# Editing a nanobody against a halobacterial helix-turn-helix protein

The target, a helix-turn-helix domain-containing protein from Halobacteria (possibly one domain of it): MSVEVDPAEVLGLLYDEYARSILMRTSSKPMSADQLADACDASISTVYRRVDELEELGLIHGEEQYDPNGDHYRTFEAVVDHVGIDIEDGDLSVTMSRSENRADRFTRAWENLREDE

The starting binder, a nanobody: QVQLVESGGGLVQPGGSLRLSCAASGISFRIINAGWYRQAPGKQRELVARSYKSGFTEYADSVKGRFTISRDNDKSTVYLQMNSLKPEDTAVYYCNILVRPPGEERSTDSWGQGTQVTVSS

Here is the predicted structure of the unmutated complex.
């Protein structure tokens, strides 16, 4: 699915180093807010602010997880796979798309490694 | 304070159509994301459809091609058009909207009280 979005909102968010890092790190595997805070060297509150903005645009997906010790937590996985910028006829436009097959990308890389044995 | 009022539920025959509405009141700012969830007796609440402020939409596999989410931001109203209804669609349907009130750092969800949809032969 591809959508045309407000360029200032999307480009402004992608300019932020934490939002970019969160997208890149969650593009290959789901991560919790605690894991992202550690990986990005950021406070947990900074991570949640950026995750909220990414979720509002539909760039990232959050899912509830059960801790065997009874606590609930969320993990986040990037679902956007393309952001396009076009400049034509005096206009700048930004489009975004999501692939329904993002989960298969990780599995495919693993299967290719095994096949080379 | 945001209040959500769902309407449009009811009893319908298989193959029929219904249009759910969710009117938000008590806000002077735009809805960010909106969605419809449903819960059948003895089952977990599940996502049916979601509309993002970006324009992305998503649907449960069981309703794709039959249901359409839409919204009218000027009226602060969210719709779910349900076509080709099946007995399996019988559930209480809940509206959910995401807002960020002025001065708030994080977004918050608001939930409706639910509207019953019954599809019976």
């Amino acid at each position: 699915m591809s959508v045309e979005v407000d360029p200032a909102e999307v480009l402004g968010l992608l300019y932020d180093e934490y939002a970019r890092s969160i997208l890149m790190r969650t593009s290959s595997k789901p991560m919790s807010a605690d894991q992202l805070a550690d990986a990005c060297d950021a406070s947990i509150s900074t991570v949640y602010r950026r995750v909220d903005e990414l979720e509002e645009l539909g760039l990232i997906h959050g899912e509830e997880q059960y801790d065997p010790n009874g606590d609930h937590y969320r993990t986040f996985e990037a679902v956007v796979d393309h952001v396009g910028i076009d400049i034509e006829d005096g206009d700048l436009s930004v489009t975004m798309s999501r692939s329904e097959n993002r989960a298969d990308r990780f599995t495919r890389a693993w299967e290719n490694l095994r096949e080379d044995e | 304070q945001v209040q959500l009022v769902e309407s449009g539920g009811g009893l319908v025959q298989p193959g029929g159509s219904l249009r759910l509405s969710c009117a938000a009141s008590g806000i002077s700012f735009r809805i960010i994301n909106a969605g419809w969830y449903r819960q059948a007796p003895g089952k977990q609440r599940e996502l049916v459809a979601r509309s993002y402020k970006s324009g992305f939409t998503e649907y449960a596999d069981s309703v794709k091609g039959r249901f359409t989410i839409s919204r009218d931001n000027d009226k602060s109203t969210v719709y779910l058009q349900m076509n080709s209804l099946k007995p399996e669609d019988t559930a209480v349907y809940y509206c959910n909207i995401l807002v960020r009130p002025p001065g708030e750092e994080r977004s918050t969800d608001s939930w409706g009280q639910g509207t019953q949809v019954t599809v019976s032969s």

The site includes a helical stretch with the target's Tyr48 and acidic Asp52, Glu55 and Glu56, and a more hydrophobic patch around its Met1, Val3 and Met96. Residues are numbered sequentially along each chain, not by an antibody scheme. All structures and outcomes here come from computation, not experiment.

## 1. E58I + L98G

What happens with isoleucine at 58 in CDR2 and glycine at 98 in CDR3?

Result: The design ranks lower than the start, which remains the working design. Glu58 gives up a salt bridge with target Arg98, while Leu98 only grazes target Glu56 to begin with. The new binding mode is uncertain, and neither edit can be singled out.

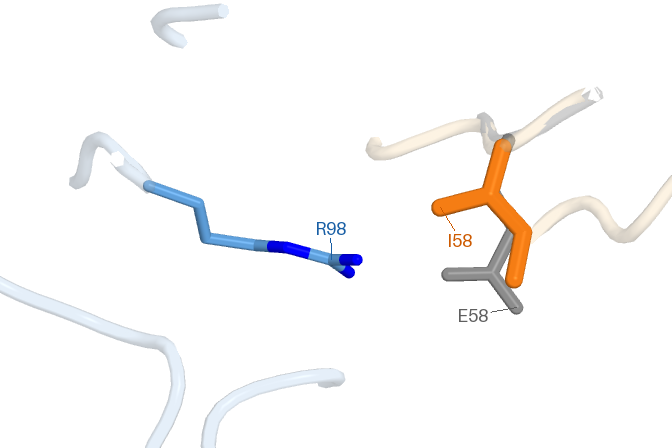
E58I overlaid on the earlier pose, with the old side chain gray, the new one orange and target Arg98 blue. These views use one predicted model apiece and draw its polar contacts as dashes; the description keeps to bonds found in a majority of the models.

## 2. I32L + R50I

How does leucine at 32 in CDR1 fare alongside isoleucine at 50 in CDR2?

Result: The pair is predicted to destabilize the complex greatly and is dropped. Ile32 normally rests against target Glu56, and Arg50 has no steady partner on the target. The edited binder cannot be placed reliably, and these contacts do not explain so large a fall.

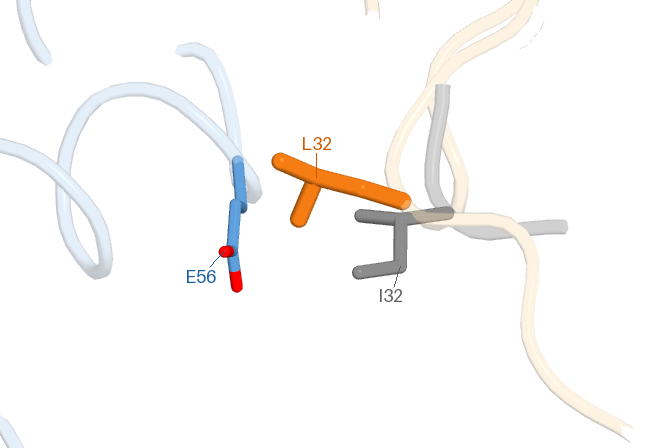
I32L overlaid on the earlier pose, beside target Glu56.

## 3. R50I + T57F

What if R50I comes with a phenylalanine at 57, also in CDR2?

Result: This design ranks far lower and is set aside. Thr57 lies against target Met1, but where its replacement sits is unresolved. R50I is shared with design 2, which makes it a suspect, although neither design isolates it.

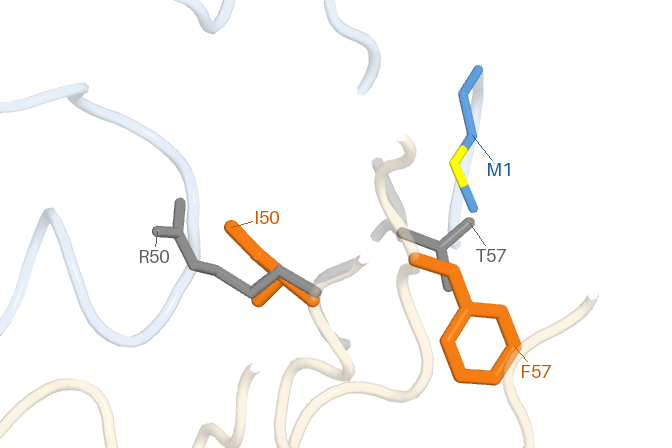
R50I + T57F overlaid on the earlier pose, with target Met1.

## 4. Y52F + F56P

What comes of editing both aromatic residues in CDR2?

Result: The edits are predicted to destabilize the complex and are not kept. Tyr52 meets target Leu57 and Gly58, while Phe56 spreads across a patch that includes target Met1, Val3 and Met96. Proline probably cannot cover that surface and also constrains the backbone, but the new pose is doubtful and the lost tyrosine hydroxyl may contribute.

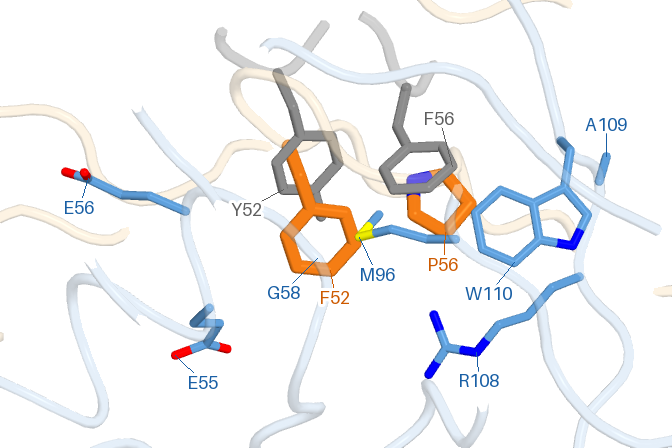
Y52F + F56P, with target residues including Glu55, Glu56, Gly58 and Met96.

## 5. L98E + E105D

How does CDR3 respond to a new acid at 98 and a shorter one at 105?

Result: The design ranks far lower, so the start stays. Glu105 forms a salt bridge with target Arg49, which aspartate may struggle to reach. Glutamate at 98 could also be repelled by nearby target Glu56. Without a dependable new pose, both explanations are tentative.

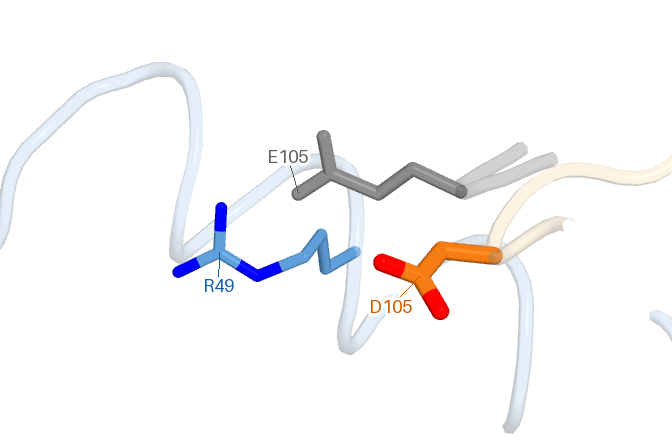
E105D overlaid on the earlier pose, near target Arg49.

## 6. R100K + R106I

What follows when the CDR3 arginines become lysine and isoleucine?

Result: The pair is predicted to destabilize the complex severely and is discarded. Arg100 forms a salt bridge with target Glu56, and Arg106 pairs with target Asp52 while leaning on Tyr48. Less positive charge facing this acidic helix may be costly in the starting pose, though the replacements' contacts cannot be established.

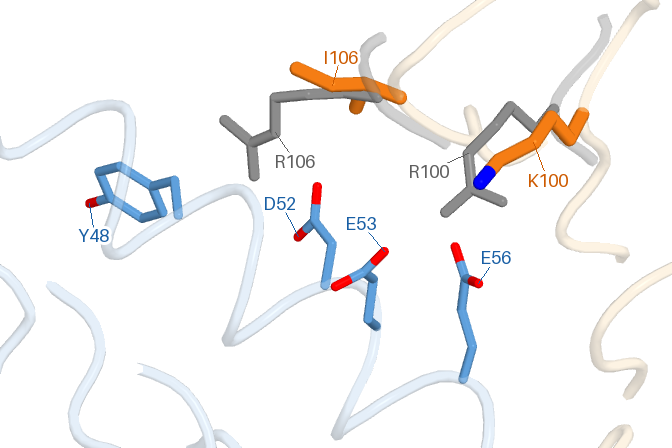
R100K + R106I overlaid on the earlier pose, with target Tyr48, Asp52, Glu53 and Glu56.

## 7. T57S + S107A

What is the effect of trimming a methyl group at 57 and a hydroxyl at 107?

Result: The design ranks far lower and is not retained. Alanine cannot make Ser107's side-chain hydrogen bond from CDR3 to target Glu56, and serine offers target Met1 less surface than Thr57 does. Either loss could matter, and no trustworthy pose emerges to settle it.

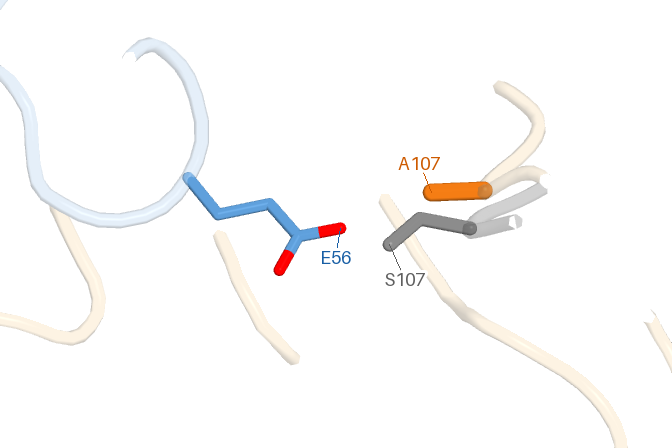
S107A, with target Glu56.

## 8. I32K + R100T

What if a positive charge is added in CDR1 and removed from CDR3?

Result: These edits are predicted to destabilize the complex by a wide margin, and the start still stands. They remove Arg100's salt bridge with target Glu56 and replace the isoleucine touching that same residue. Lysine at 32 apparently does not compensate, although the binder's placement is uncertain.

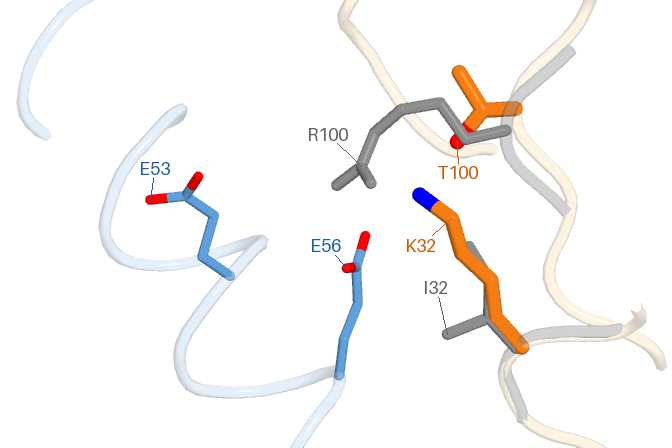
I32K + R100T overlaid on the earlier pose, with target Glu53 and Glu56.

## 9. S54V + F56V

How do valines at 54 and 56 in CDR2 compare with the original residues?

Result: The design ranks lower and is left behind. Ser54 hydrogen-bonds to the backbone of target Leu57, and valine has no hydroxyl for that role. At 56, valine is hydrophobic but probably too small for the patch that phenylalanine covers. The new pose is too uncertain to confirm either idea.

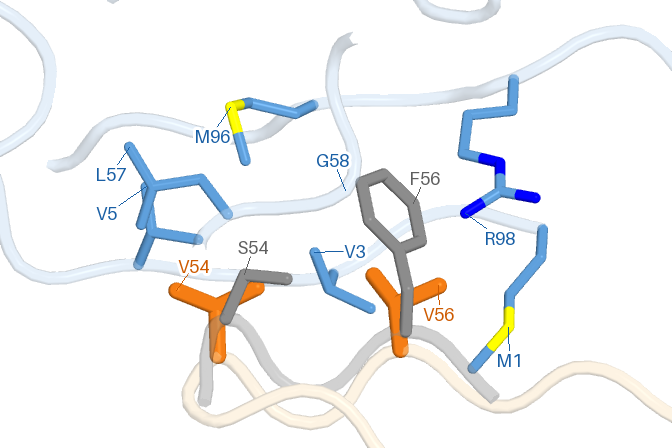
S54V + F56V overlaid on the earlier pose, with target residues including Met1, Val3, Leu57 and Met96.

## 10. N33S + E58I

What happens when E58I is paired with serine at 33 in CDR1?

Result: The pair is predicted to stabilize the complex and enters the working design. Asn33's hydrogen bond to the backbone of target Glu56 disappears, and Ser33 only brushes target Glu55. Position 58 trades its salt bridge with target Arg98 for hydrophobic contact with target Phe106.

The binder also shifts. Its Ile32 gains contact with target Asp52 and Glu55, and framework Tyr37 hydrogen-bonds to target Glu63, while CDR2 loses some packing against target Leu57 and Gly58. The benefit may lie in this rearrangement and cannot be credited to one edit.

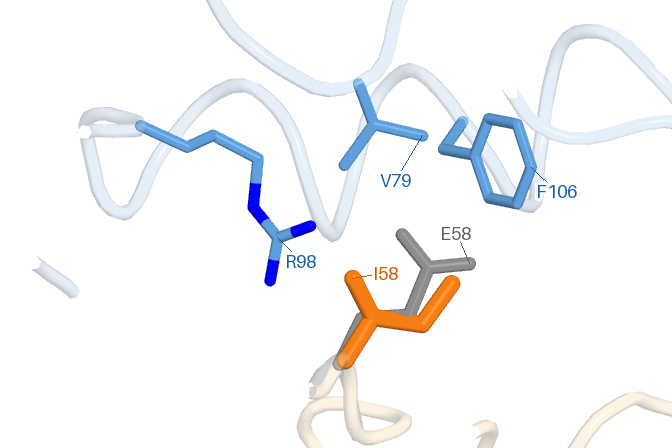
E58I with the old binder overlaid on the new pose, showing target Val79, Arg98 and Phe106.

## 11. R100N + R106M

In the shifted pose, what do asparagine and methionine do in place of the CDR3 arginines?

Result: The design ranks about level, and the working design keeps its arginines. The salt bridge from Arg100 to target Asp52 becomes a glancing contact. Met106 still lies against target Tyr48, without Arg106's hydrogen bond. These charges appear dispensable in this pose, though the contrast with design 6 could also reflect the different replacements.

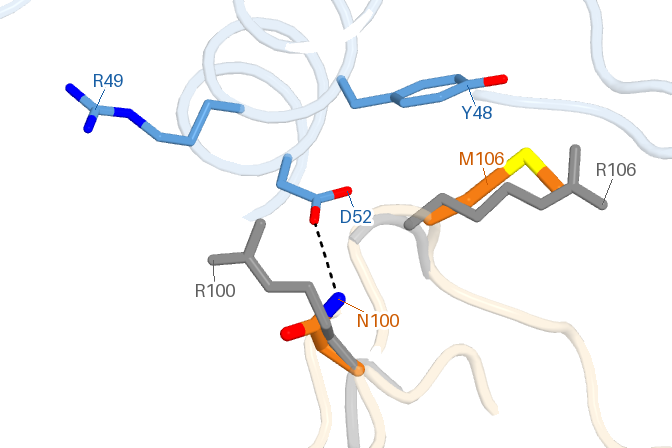
R100N + R106M, with target Tyr48, Arg49 and Asp52.

## 12. F56N + I58W

What about a small polar residue at 56 and a large aromatic one at 58?

Result: The combination is predicted to destabilize the complex sharply and is rejected. Phe56 now covers target Val79 and Val80 as well as Met1, Val3 and Met96, and Ile58 meets target Phe106. Asparagine seems poorly suited to this greasy surface, and tryptophan may be too bulky, but neither can be located reliably. Each replacement of Phe56 has come with a loss, always alongside another edit.

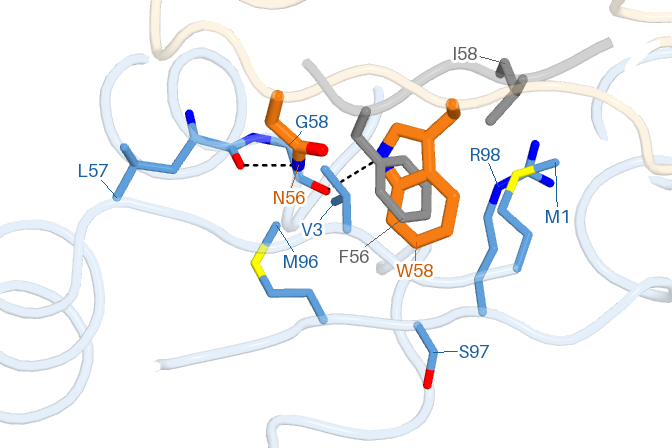
F56N + I58W, with target residues including Met1, Val3, Met96 and Arg98.

## 13. I32L + T57F

How do these edits from designs 2 and 3 behave together, with Arg50 intact?

Result: The design ranks higher and becomes the working design. Leu32 keeps contact with target Asp52 and Glu56 but leaves Glu55. Phe57 settles against target Met1, which Thr57 hardly reaches in this pose. An aromatic ring against methionine is a plausible source of the gain, though the edits are not tested separately.

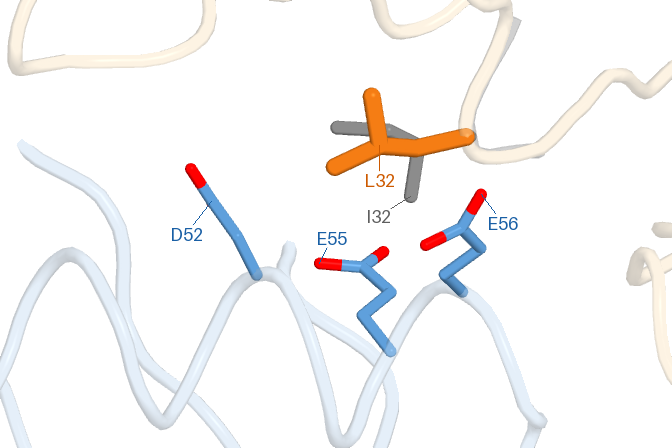
I32L, with target Asp52, Glu55 and Glu56.

## 14. Y59P

What does proline do at 59, toward the end of CDR2?

Result: It is predicted to destabilize the complex, so Tyr59 stays. Neither residue makes lasting contact with the target, suggesting an indirect effect through the backbone. Neighboring Ile58 loses its packing against target His61. Ser33 gains a hydrogen bond and Arg50 a salt bridge, both with target Glu55, but these apparently do not make up the difference.

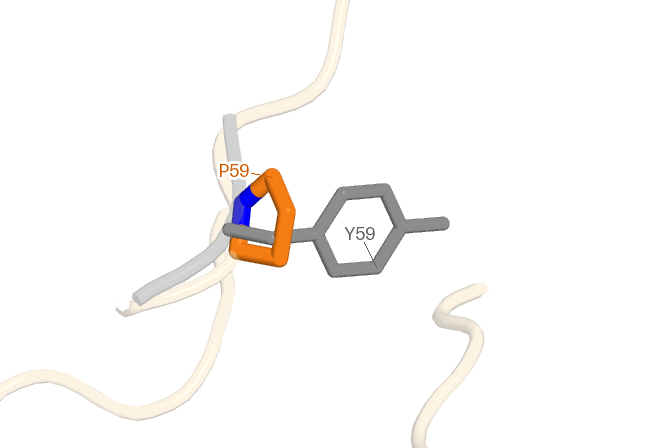
Y59P, with no target residue close enough to be drawn.

## 15. R50I

What does R50I do on its own?

Result: The design ranks far lower, and Arg50 is retained. The arginine now rests on target His61, whereas the isoleucine version has no clear binding mode. This supports R50I as a cause of the falls in designs 2 and 3. Since Arg50 has no steady target contact in that earlier pose, its value may lie in its charge or in supporting the binder's own structure.

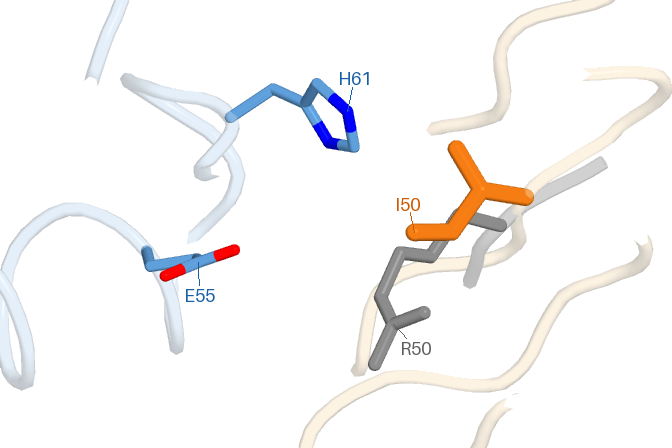
R50I, with target Glu55 and His61.

## 16. K53N

What changes when Lys53 in CDR2 becomes a shorter, neutral asparagine?

Result: The edit is predicted to stabilize the complex and is kept. The salt bridge with target Glu9 goes, but Asn53 preserves the packing and backbone-to-backbone hydrogen bond with target Glu56 and adds further hydrogen bonding to it. That close polar fit may be worth more than an ion pair made by a long, flexible lysine.

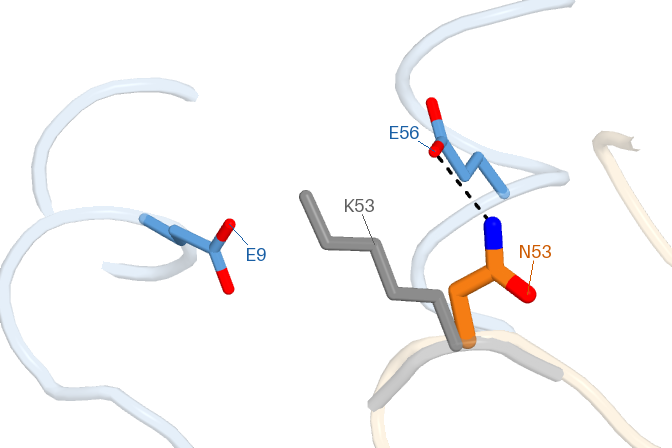
K53N, with target Glu9 and Glu56.

## Which design comes out on top?

Design 16, carrying I32L + N33S + K53N + T57F + E58I, ranks far higher than the start, with moderate confidence in its predicted interface.

Its sequence: QVQLVESGGGLVQPGGSLRLSCAASGISFRILSAGWYRQAPGKQRELVARSYNSGFFIYADSVKGRFTISRDNDKSTVYLQMNSLKPEDTAVYYCNILVRPPGEERSTDSWGQGTQVTVSS

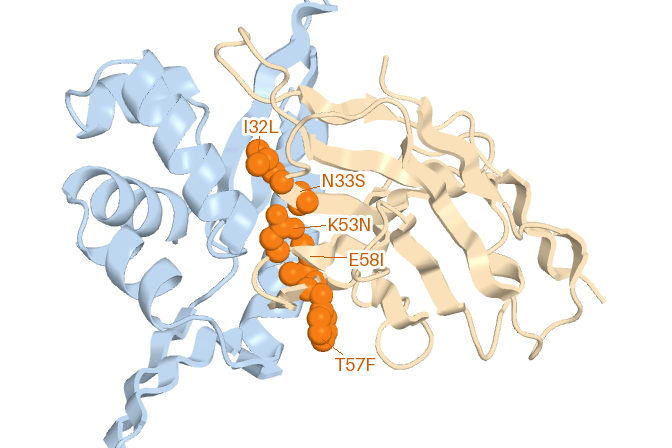
The final complex, with the target pale blue, the binder pale orange and side chains that differ from the start as orange spheres.

## What does this target want from a binder?

The predictions favor a hydrophobic stretch in CDR2: Phe56 over target Met1, Val3, Val80 and Met96, Phe57 against target Met1, and Ile58 against target His61, Val79 and Phe106. The binder's framework extends the interface, with Leu47 on target His61 and Phe106, and Tyr37 and Trp111 hydrogen-bonding to target Glu63 and Glu64, respectively.

Along the acidic helix, they favor hydrogen-bonding side chains: Asn53 for target Glu56, Ser54 for the backbone of target Leu57, and Ser107 for target Asp52. The binder's Leu32 and Tyr52 add packing, and its Arg30 and Arg100 form salt bridges with target Glu56 and Asp52. Not every salt bridge seems necessary, since Arg100 and Arg106 can be replaced together at little predicted cost in the shifted pose.

The predictions argue most directly against isoleucine in place of Arg50 and proline at 59. On the weaker evidence of paired edits, they also disfavor removing the Phe56 ring, putting tryptophan at 58, changing Leu98 to glycine or glutamate, and stripping the hydroxyl from Ser54 or Ser107.